Side-chain replacements in a nanobody against a bacterial toxin

The surface this nanobody covers runs from the end of a helix, through a short loop, and across strands bearing aromatic and aliphatic side chains, with both ends of the target chain at its edges. The target is a toxin from candidate-phylum bacteria, or possibly one domain of it.

Target sequence: MGYSINFNVEKNQLLKESRGICFDDVINALERHMLVGNVGHPKQSKYPNQALFLIEIEAYIYVVPYVINKEKKEIYLKTVFPSRKYTKLYRRKE

Starting nanobody: DVQLVESGGGLVQPGGSLRLSCAASGFTISTRLMGWFRQAPGKEREFIGSIIPNTGVTFYAVSEKGRFTISRDNSKNTLYLQMNSLRPEDTAVYYCAAIASYSYGVRNYWGQGTLVTVSS

The predicted pose of the binder on its target:
């Protein structure tokens, strides 16, 4: 049985209003095979239980930190933000 | 070279079950984000679900309400899709995909697909 994908609803609205991109966009990207990577969080000492989804939306790479809660069978999305670093890395390979 | 080979498709009656396999070579399957997709004639490719590397956690498209199960066997370097309660609407070519990380270059790898036909 698969895990559910959840997030904070109030954070979702804030992201939509302040950044023009939100967790609903992330869910849509996952279902449209726009997921281009999954990496461990680079600061493991600070965020030991977090990993990152990398998704491509309109030729730009977004980073989605998430945590896995095994007891709830839940993938919990923490935030979403654009990444100049990953966008450069992904574009140079094309 | 990375290669994905799907197998296990065929003709099955409505209500039946089928298990698809995706044999991987050129990489270790547990280190990549893997997924299953399908494409019916005249339709866009549709996401079924994925399995997260290292943890083995699976997640599915909202539309896939528990009839399909993704698993993997790391010793055989093989990904599976168990399909139950099949319906004619499930008729499609089924693809597995390995999704690139930036550490290994930007390239999603797809198999050639395996045809599943659900018909009386």
């Amino acid at each position: 049985m698969g895990y559910s994908i959840n997030f904070n609803v109030e954070k979702n609205q804030l992201l939509k209003e302040s950044r023009g991109i939100c967790f609903d966009d992330v869910i849509n990207a996952l279902e449209r095979h726009m997921l281009v990577g999954n990496v461990g969080h680079p600061k493991q000492s600070k965020y030991p239980n977090q990993a990152l989804f990398l998704i491509e939306i309109e030729a730009y790479i977004y980073v989605v930190p998430y945590v896995i809660n095994k007891e709830k069978k839940e993938i919990y999305l923490k935030t979403v933000f654009p990444s100049r670093k990953y966008t450069k890395l992904y574009r140079r390979k094309e | 070279d990375v290669q994905l080979v799907e197998s296990g498709g065929g003709l099955v009656q409505p209500g039946g079950s089928l298990r698809l396999s995706c044999a991987a070579s050129g990489f270790t399957i547990s280190t990549r984000l893997m997924g299953w997709f399908r494409q019916a004639p005249g339709k866009e490719r549709e996401f079924i679900g994925s399995i997260i590397p290292n943890t083995g956690v699976t997640f599915y498209a909202v539309s896939e309400k528990g009839r399909f199960t993704i698993s993997r066997d790391n010793s055989k370097n093989t990904l599976y899709l168990q399909m139950n309660s099949l319906r004619p609407e499930d008729t499609a070519v089924y693809y597995c995909a390995a999704i690139a990380s930036y550490s290994y270059g930007v390239r999603n790898y797809w198999g050639q697909g395996t045809l599943v036909t659900v018909s009386s």

All structures and outcomes here are computed predictions, not laboratory measurements. Residues are numbered sequentially along each chain, without an antibody scheme. Each trial makes one replacement in the running best and is compared with it; only a replacement that ranks higher is carried forward.

Trial 1 makes V106→A in CDR3 and ranks about level with the starting design. Valine lies against target Y90 and K93, while the shorter alanine finds no lasting partner. That packing therefore seems to contribute little in this pose.

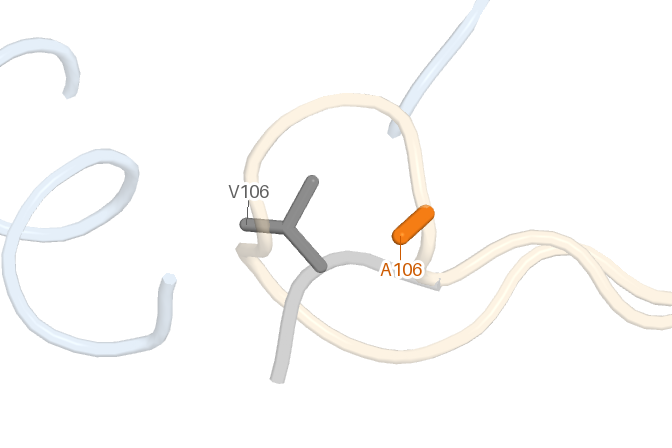
V106→A, with the old binder laid onto the new pose, the old side chain gray and the new one orange; target residues, blue in close-ups, are too distant to appear. Dashes in these pictures mark polar contacts in a single prediction; only those that persist from model to model count as bonds in the text.

Trial 2, L33→Y in CDR1, scores above the start and becomes the running best. Leucine touches target L35 and N38. Tyrosine rests against target L30, H33 and L35, donates a hydrogen bond to the L30 backbone, and bonds to H33 through its own backbone. The pose shifts, giving up some contacts while binder P53 gains a backbone bond to target N38 and binder V106 meets target M34. Helix ends often expose carbonyls, which may explain why a hydroxyl-tipped ring suits this spot.

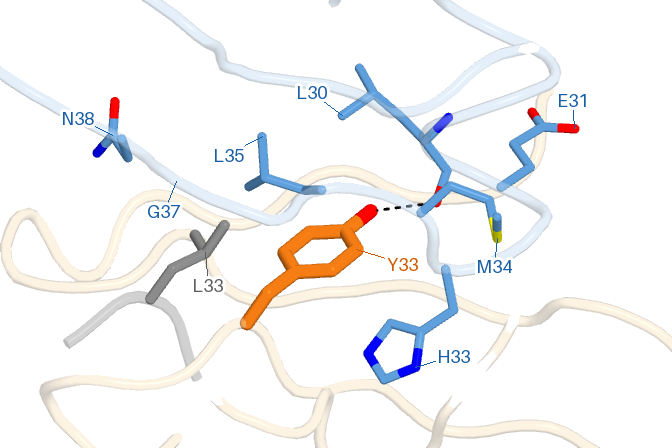
L33→Y, with target L30, H33, L35 and N38.

Trial 3 tries N54→H in CDR2, which ranks lower. Both side chains only graze target N38, and binder A97 gains a contact with target H33. These contacts do not explain the decline.

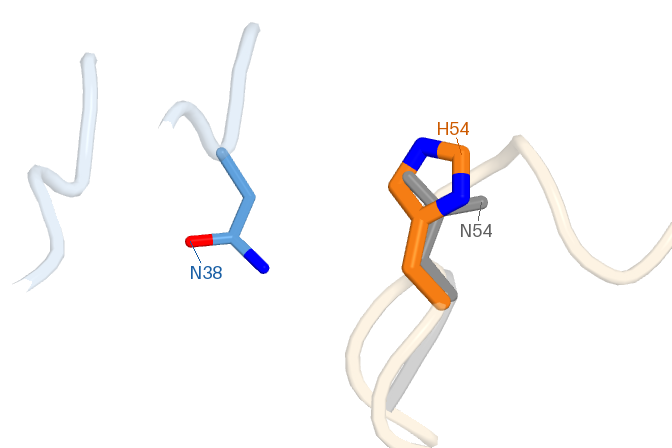
N54→H beside target N38.

In trial 4, T55→M in CDR2 scores below the running best. Threonine skims target N38 and I68, whereas the longer methionine reaches target K70. Elsewhere, binder Y33 loses its packing with target L30, binder V106 leaves target M34, and binder N108 loses a hydrogen bond to target H33. The new contact apparently fails to repay those losses.

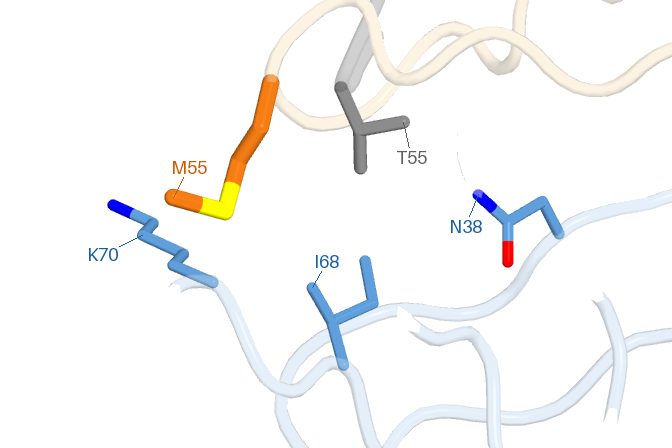
T55→M among target N38, I68 and K70.

Trial 5 makes Y33→F in CDR1, and the design ranks lower. Phenylalanine keeps the ring but cannot bond to the target's L30 backbone, and it settles against target L35, N38 and F53 in a shifted pose. Since only the hydroxyl is removed, that group probably holds the ring at the helix end.

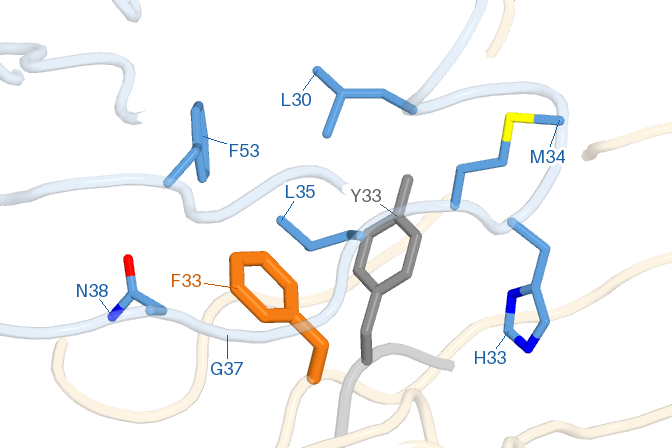
Y33→F, with target L30, H33, L35, N38 and F53.

With A98→S in CDR3, trial 6 scores below the running best. Alanine brushes target H33, and serine keeps no consistent contact. The pose moves, with the same losses at binder Y33, V106 and N108 as in trial 4. A residue with little contact of its own may still position its neighbours.

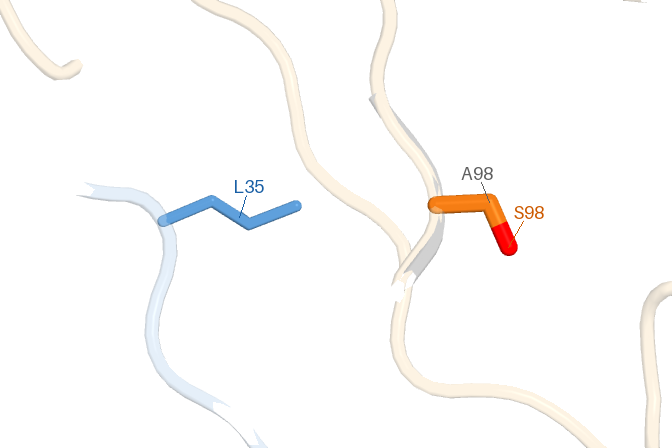
A98→S near target L35, with the old binder laid onto the new pose.

Trial 7, I99→T in CDR3, ranks higher and joins Y33 in the running best. Isoleucine packs against target H33, L35 and V36; threonine instead hydrogen-bonds to the L35 backbone. Binder A97 gains packing and a backbone bond with target H33, while binder N108 loses a bond to that histidine. Threonine is branched like isoleucine but smaller and polar, which plausibly suits an exposed stretch of target backbone.

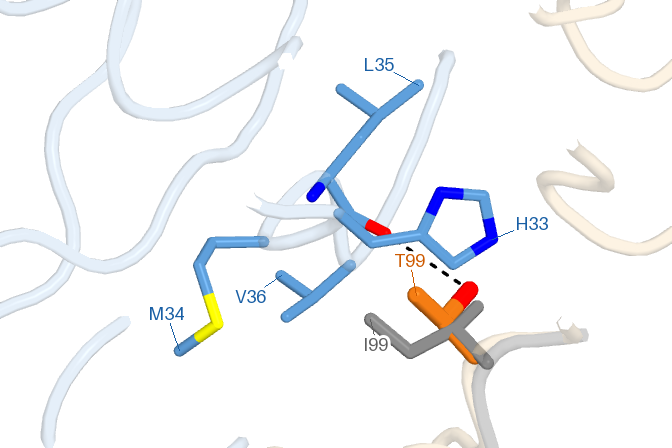
I99→T alongside target H33, M34, L35 and V36.

Trial 8 makes T58→A in CDR2 and leaves the ranking about unchanged, so threonine stays. Either residue pairs its backbone with that of target Y3, a bond that needs no particular side chain. Binder A97 loses its contacts with target H33 at no evident cost, suggesting that they are dispensable.

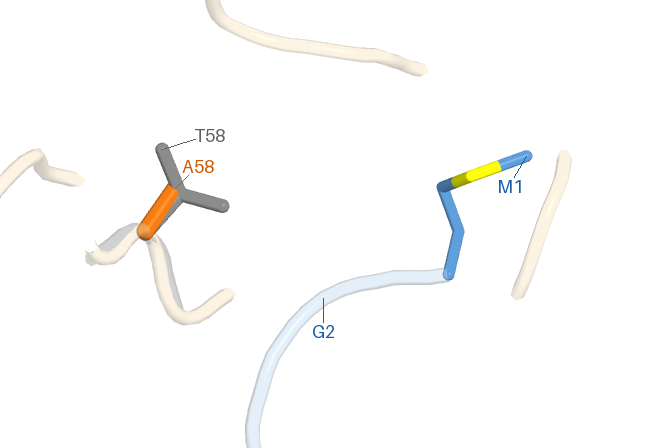
T58→A near target M1 and G2.

In trial 9, Y33→L restores the original CDR1 residue and ranks lower. Leucine touches target M34 and L35 but makes neither of the hydrogen bonds seen with tyrosine. The pose shifts, and binder P53 and A97 lose their backbone bonds to the target. Tyrosine thus keeps its advantage with T99 present.

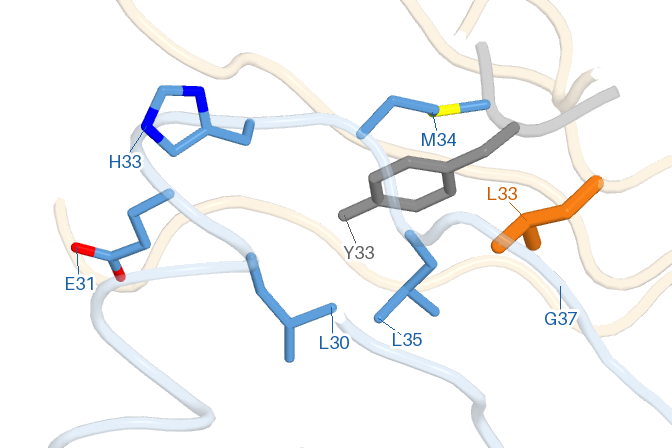
Y33→L, with target L30, H33, M34 and L35.

Trial 10, Y104→G in CDR3, scores about the same as the running best and is not kept. Tyrosine only skirts target Y90, R91 and R92, while glycine forms backbone-to-backbone bonds with Y90 and R92. The ring seems unnecessary, and glycine's added flexibility may offset the new bonds.

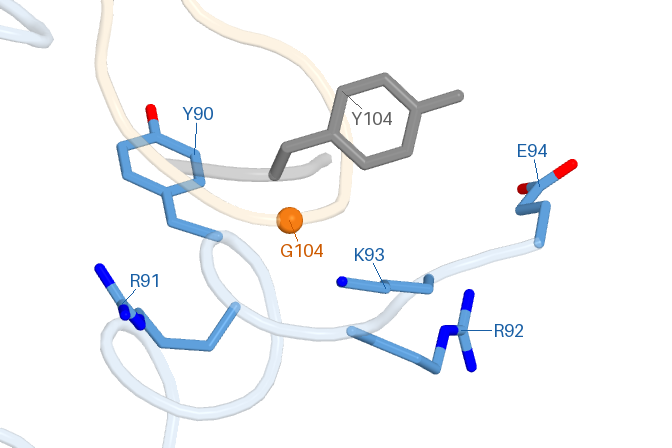
Y104→G beside target Y90, R91 and R92.

Trial 11 introduces A97→Q in CDR3 and ranks far lower. Alanine sits against target H33 and bonds to it through the backbone. Glutamine also touches and bonds to that histidine, and binder F47 and S50 gain contacts with it. However, binder Y33 and N108 each lose a bond to target H33, and binder T99 loses its bond to target L35. The larger side chain probably disrupts the fit along this loop.

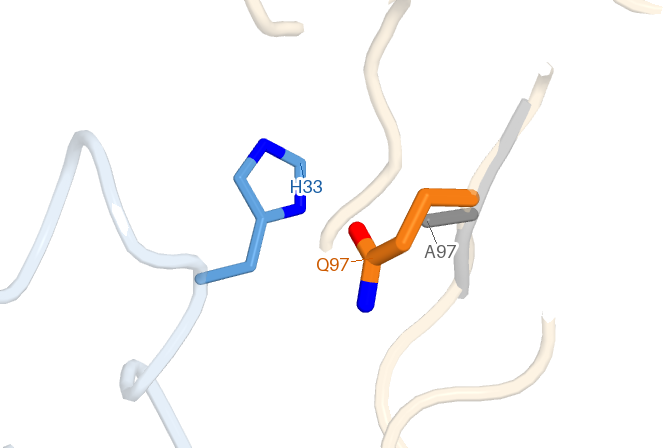
A97→Q next to target H33.

With Y33→R in CDR1, trial 12 scores far below the running best. The variant cannot be placed reliably, so its contacts are unknown. A flexible, charged side chain is presumably a poor substitute for a ring lying against target L30 and L35, even though it can donate hydrogen bonds.

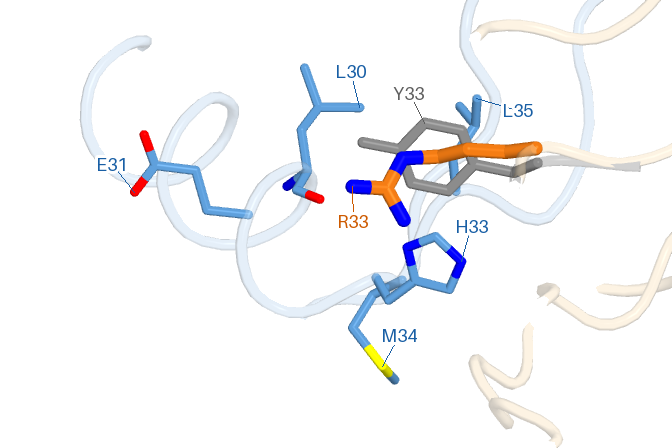
Y33→R laid onto the earlier design's pose, with target L30, H33 and L35.

Trial 13 makes G105→S in CDR3, and the rank holds about steady, leaving the running best as it is. Glycine's backbone bond to target Y90 gives way to a faint contact with target K93. As in trials 1 and 10, contacts with the target's C-terminal end seem to carry little weight.

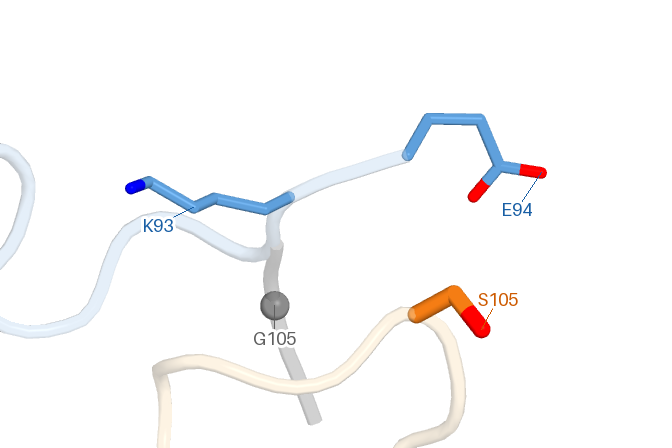
G105→S near target K93 and E94.

In trial 14, V57→G in CDR2 ranks far lower. Valine nestles against target Y3 and I75, and with glycine no dependable pose emerges. Removing the side chain likely leaves this nonpolar patch uncovered and may also loosen the binder's loop.

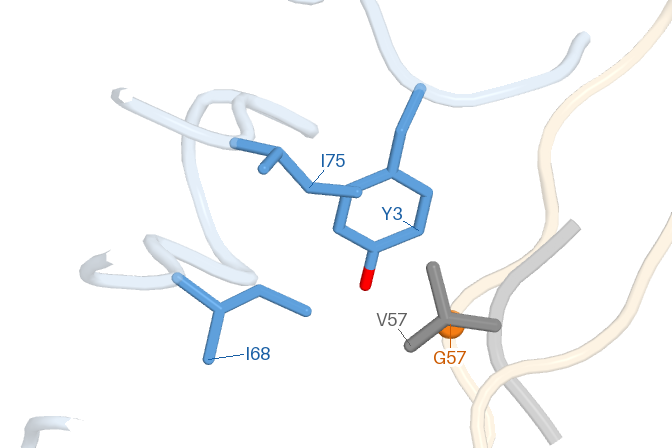
V57→G, with target Y3, I68 and I75.

Trial 15, G35→D in CDR1, scores far below the running best. Glycine lies just within reach of target H33, and the aspartate variant has no trustworthy pose. There may be no room for a side chain here, especially a charged one that must shed water. Light contact does not necessarily mean free space.

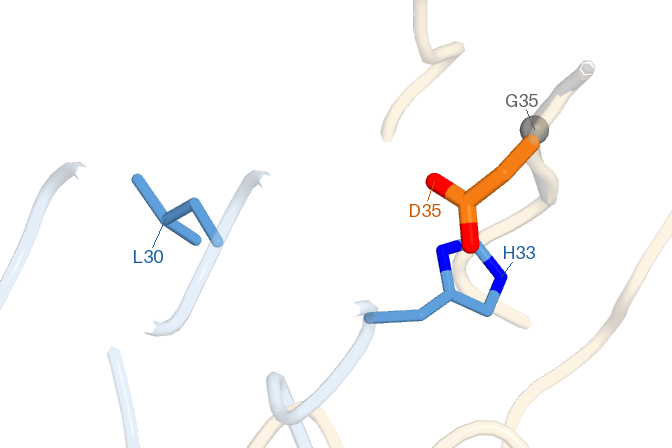
G35→D laid onto the earlier design's pose, near target L30 and H33.

Trial 16 tries V57→N in CDR2, which ranks far lower. The predicted placement is too uncertain to show what succeeds valine's contacts with target Y3 and I75. Asparagine is close to valine in size but polar, so together with trial 14 this points to a need for nonpolar bulk.

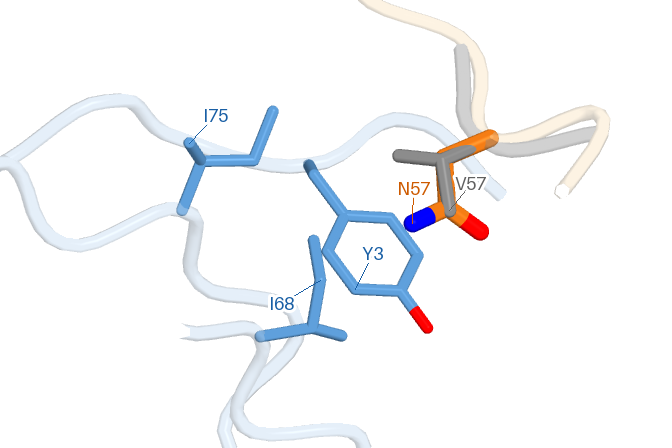
V57→N laid onto the earlier design's pose, with target Y3, I68 and I75.

With Y33→I in CDR1, trial 17 ranks lower. Isoleucine lies along target M34, L35, G37 and N38 in a shifted pose, without tyrosine's bonds to target L30 and H33. Binder P53 and A97 lose their backbone bonds, as with leucine. Hydrophobic contact alone appears insufficient to hold the same pose.

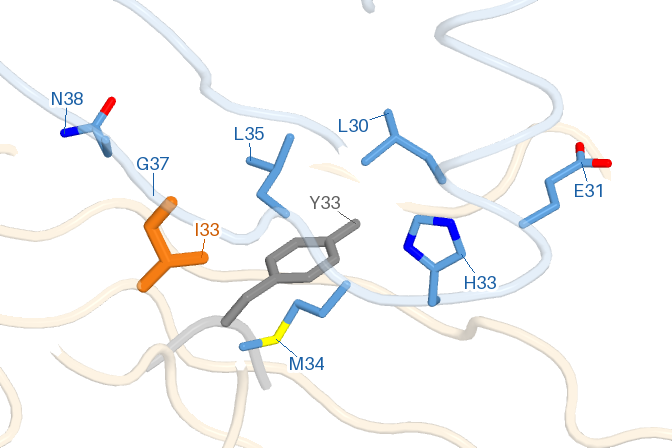
Y33→I, with target L30, H33, M34, L35, G37 and N38.

Trial 18 makes F59→S in CDR2 and scores far below the running best. Phenylalanine covers target I5 and L30, while the serine variant yields no credible pose. A small polar group probably cannot bridge these two hydrophobic residues, one on a strand and one on a helix.

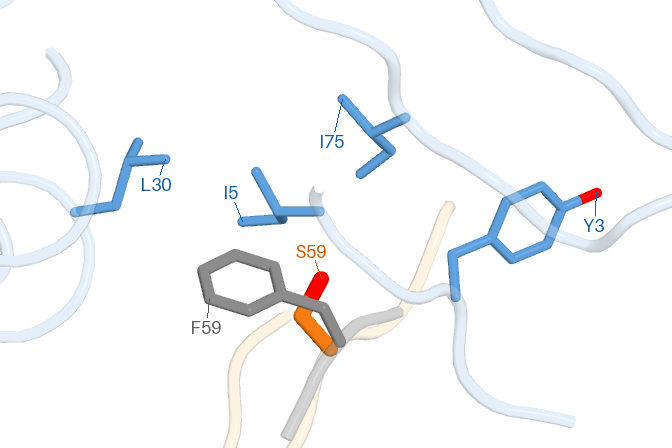
F59→S laid onto the earlier design's pose, with target Y3, I5, L30 and I75.

In trial 19, P53→F in CDR2 ranks far lower. Proline leans on target L35 and bonds through its backbone to target N38, whereas phenylalanine holds no stable contact. The pose shifts, and binder Y33 and A97 lose their backbone bonds to target H33. Proline's compactness, its restraint of the loop, or both may be needed.

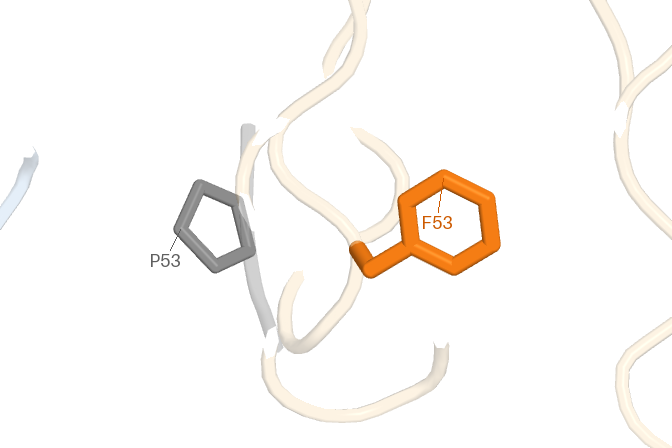
P53→F, with the old binder laid onto the new pose and no target residue near enough to draw.

The best design overall carries L33→Y/I99→T. It ranks far higher than the start, and its interface is predicted with moderate confidence.

Final nanobody: DVQLVESGGGLVQPGGSLRLSCAASGFTISTRYMGWFRQAPGKEREFIGSIIPNTGVTFYAVSEKGRFTISRDNSKNTLYLQMNSLRPEDTAVYYCAATASYSYGVRNYWGQGTLVTVSS

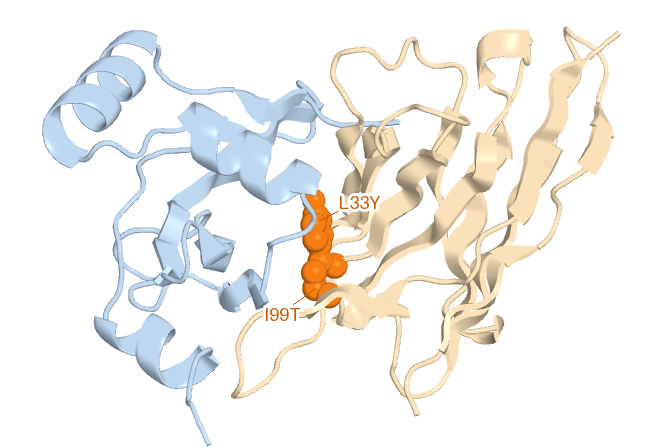
The whole final complex, with the target pale blue, the binder pale orange and the side chains of L33→Y/I99→T as orange spheres.

The predictions favor a binder that combines packing with hydrogen bonds to the target's backbone between L30 and L35. Tyrosine at binder position 33 supplies both and outranks phenylalanine, leucine, isoleucine and arginine, while threonine at 99 adds a short polar reach to the same stretch. In CDR2, they favor nonpolar valine at 57 against target Y3 and I75, phenylalanine at 59 against target I5 and L30, and proline at 53.

The replacements to avoid are those that strip nonpolar bulk from binder positions 57 or 59, put a large ring at 53 or a charge at 33, or bring larger polar groups to binder G35 and A97 beside target H33. The original residues are also preferred over those tried at binder positions 54, 55 and 98. Binder positions 58, 104 and 105, and 106 in the starting pose, tolerate the replacements tried but show no predicted gain.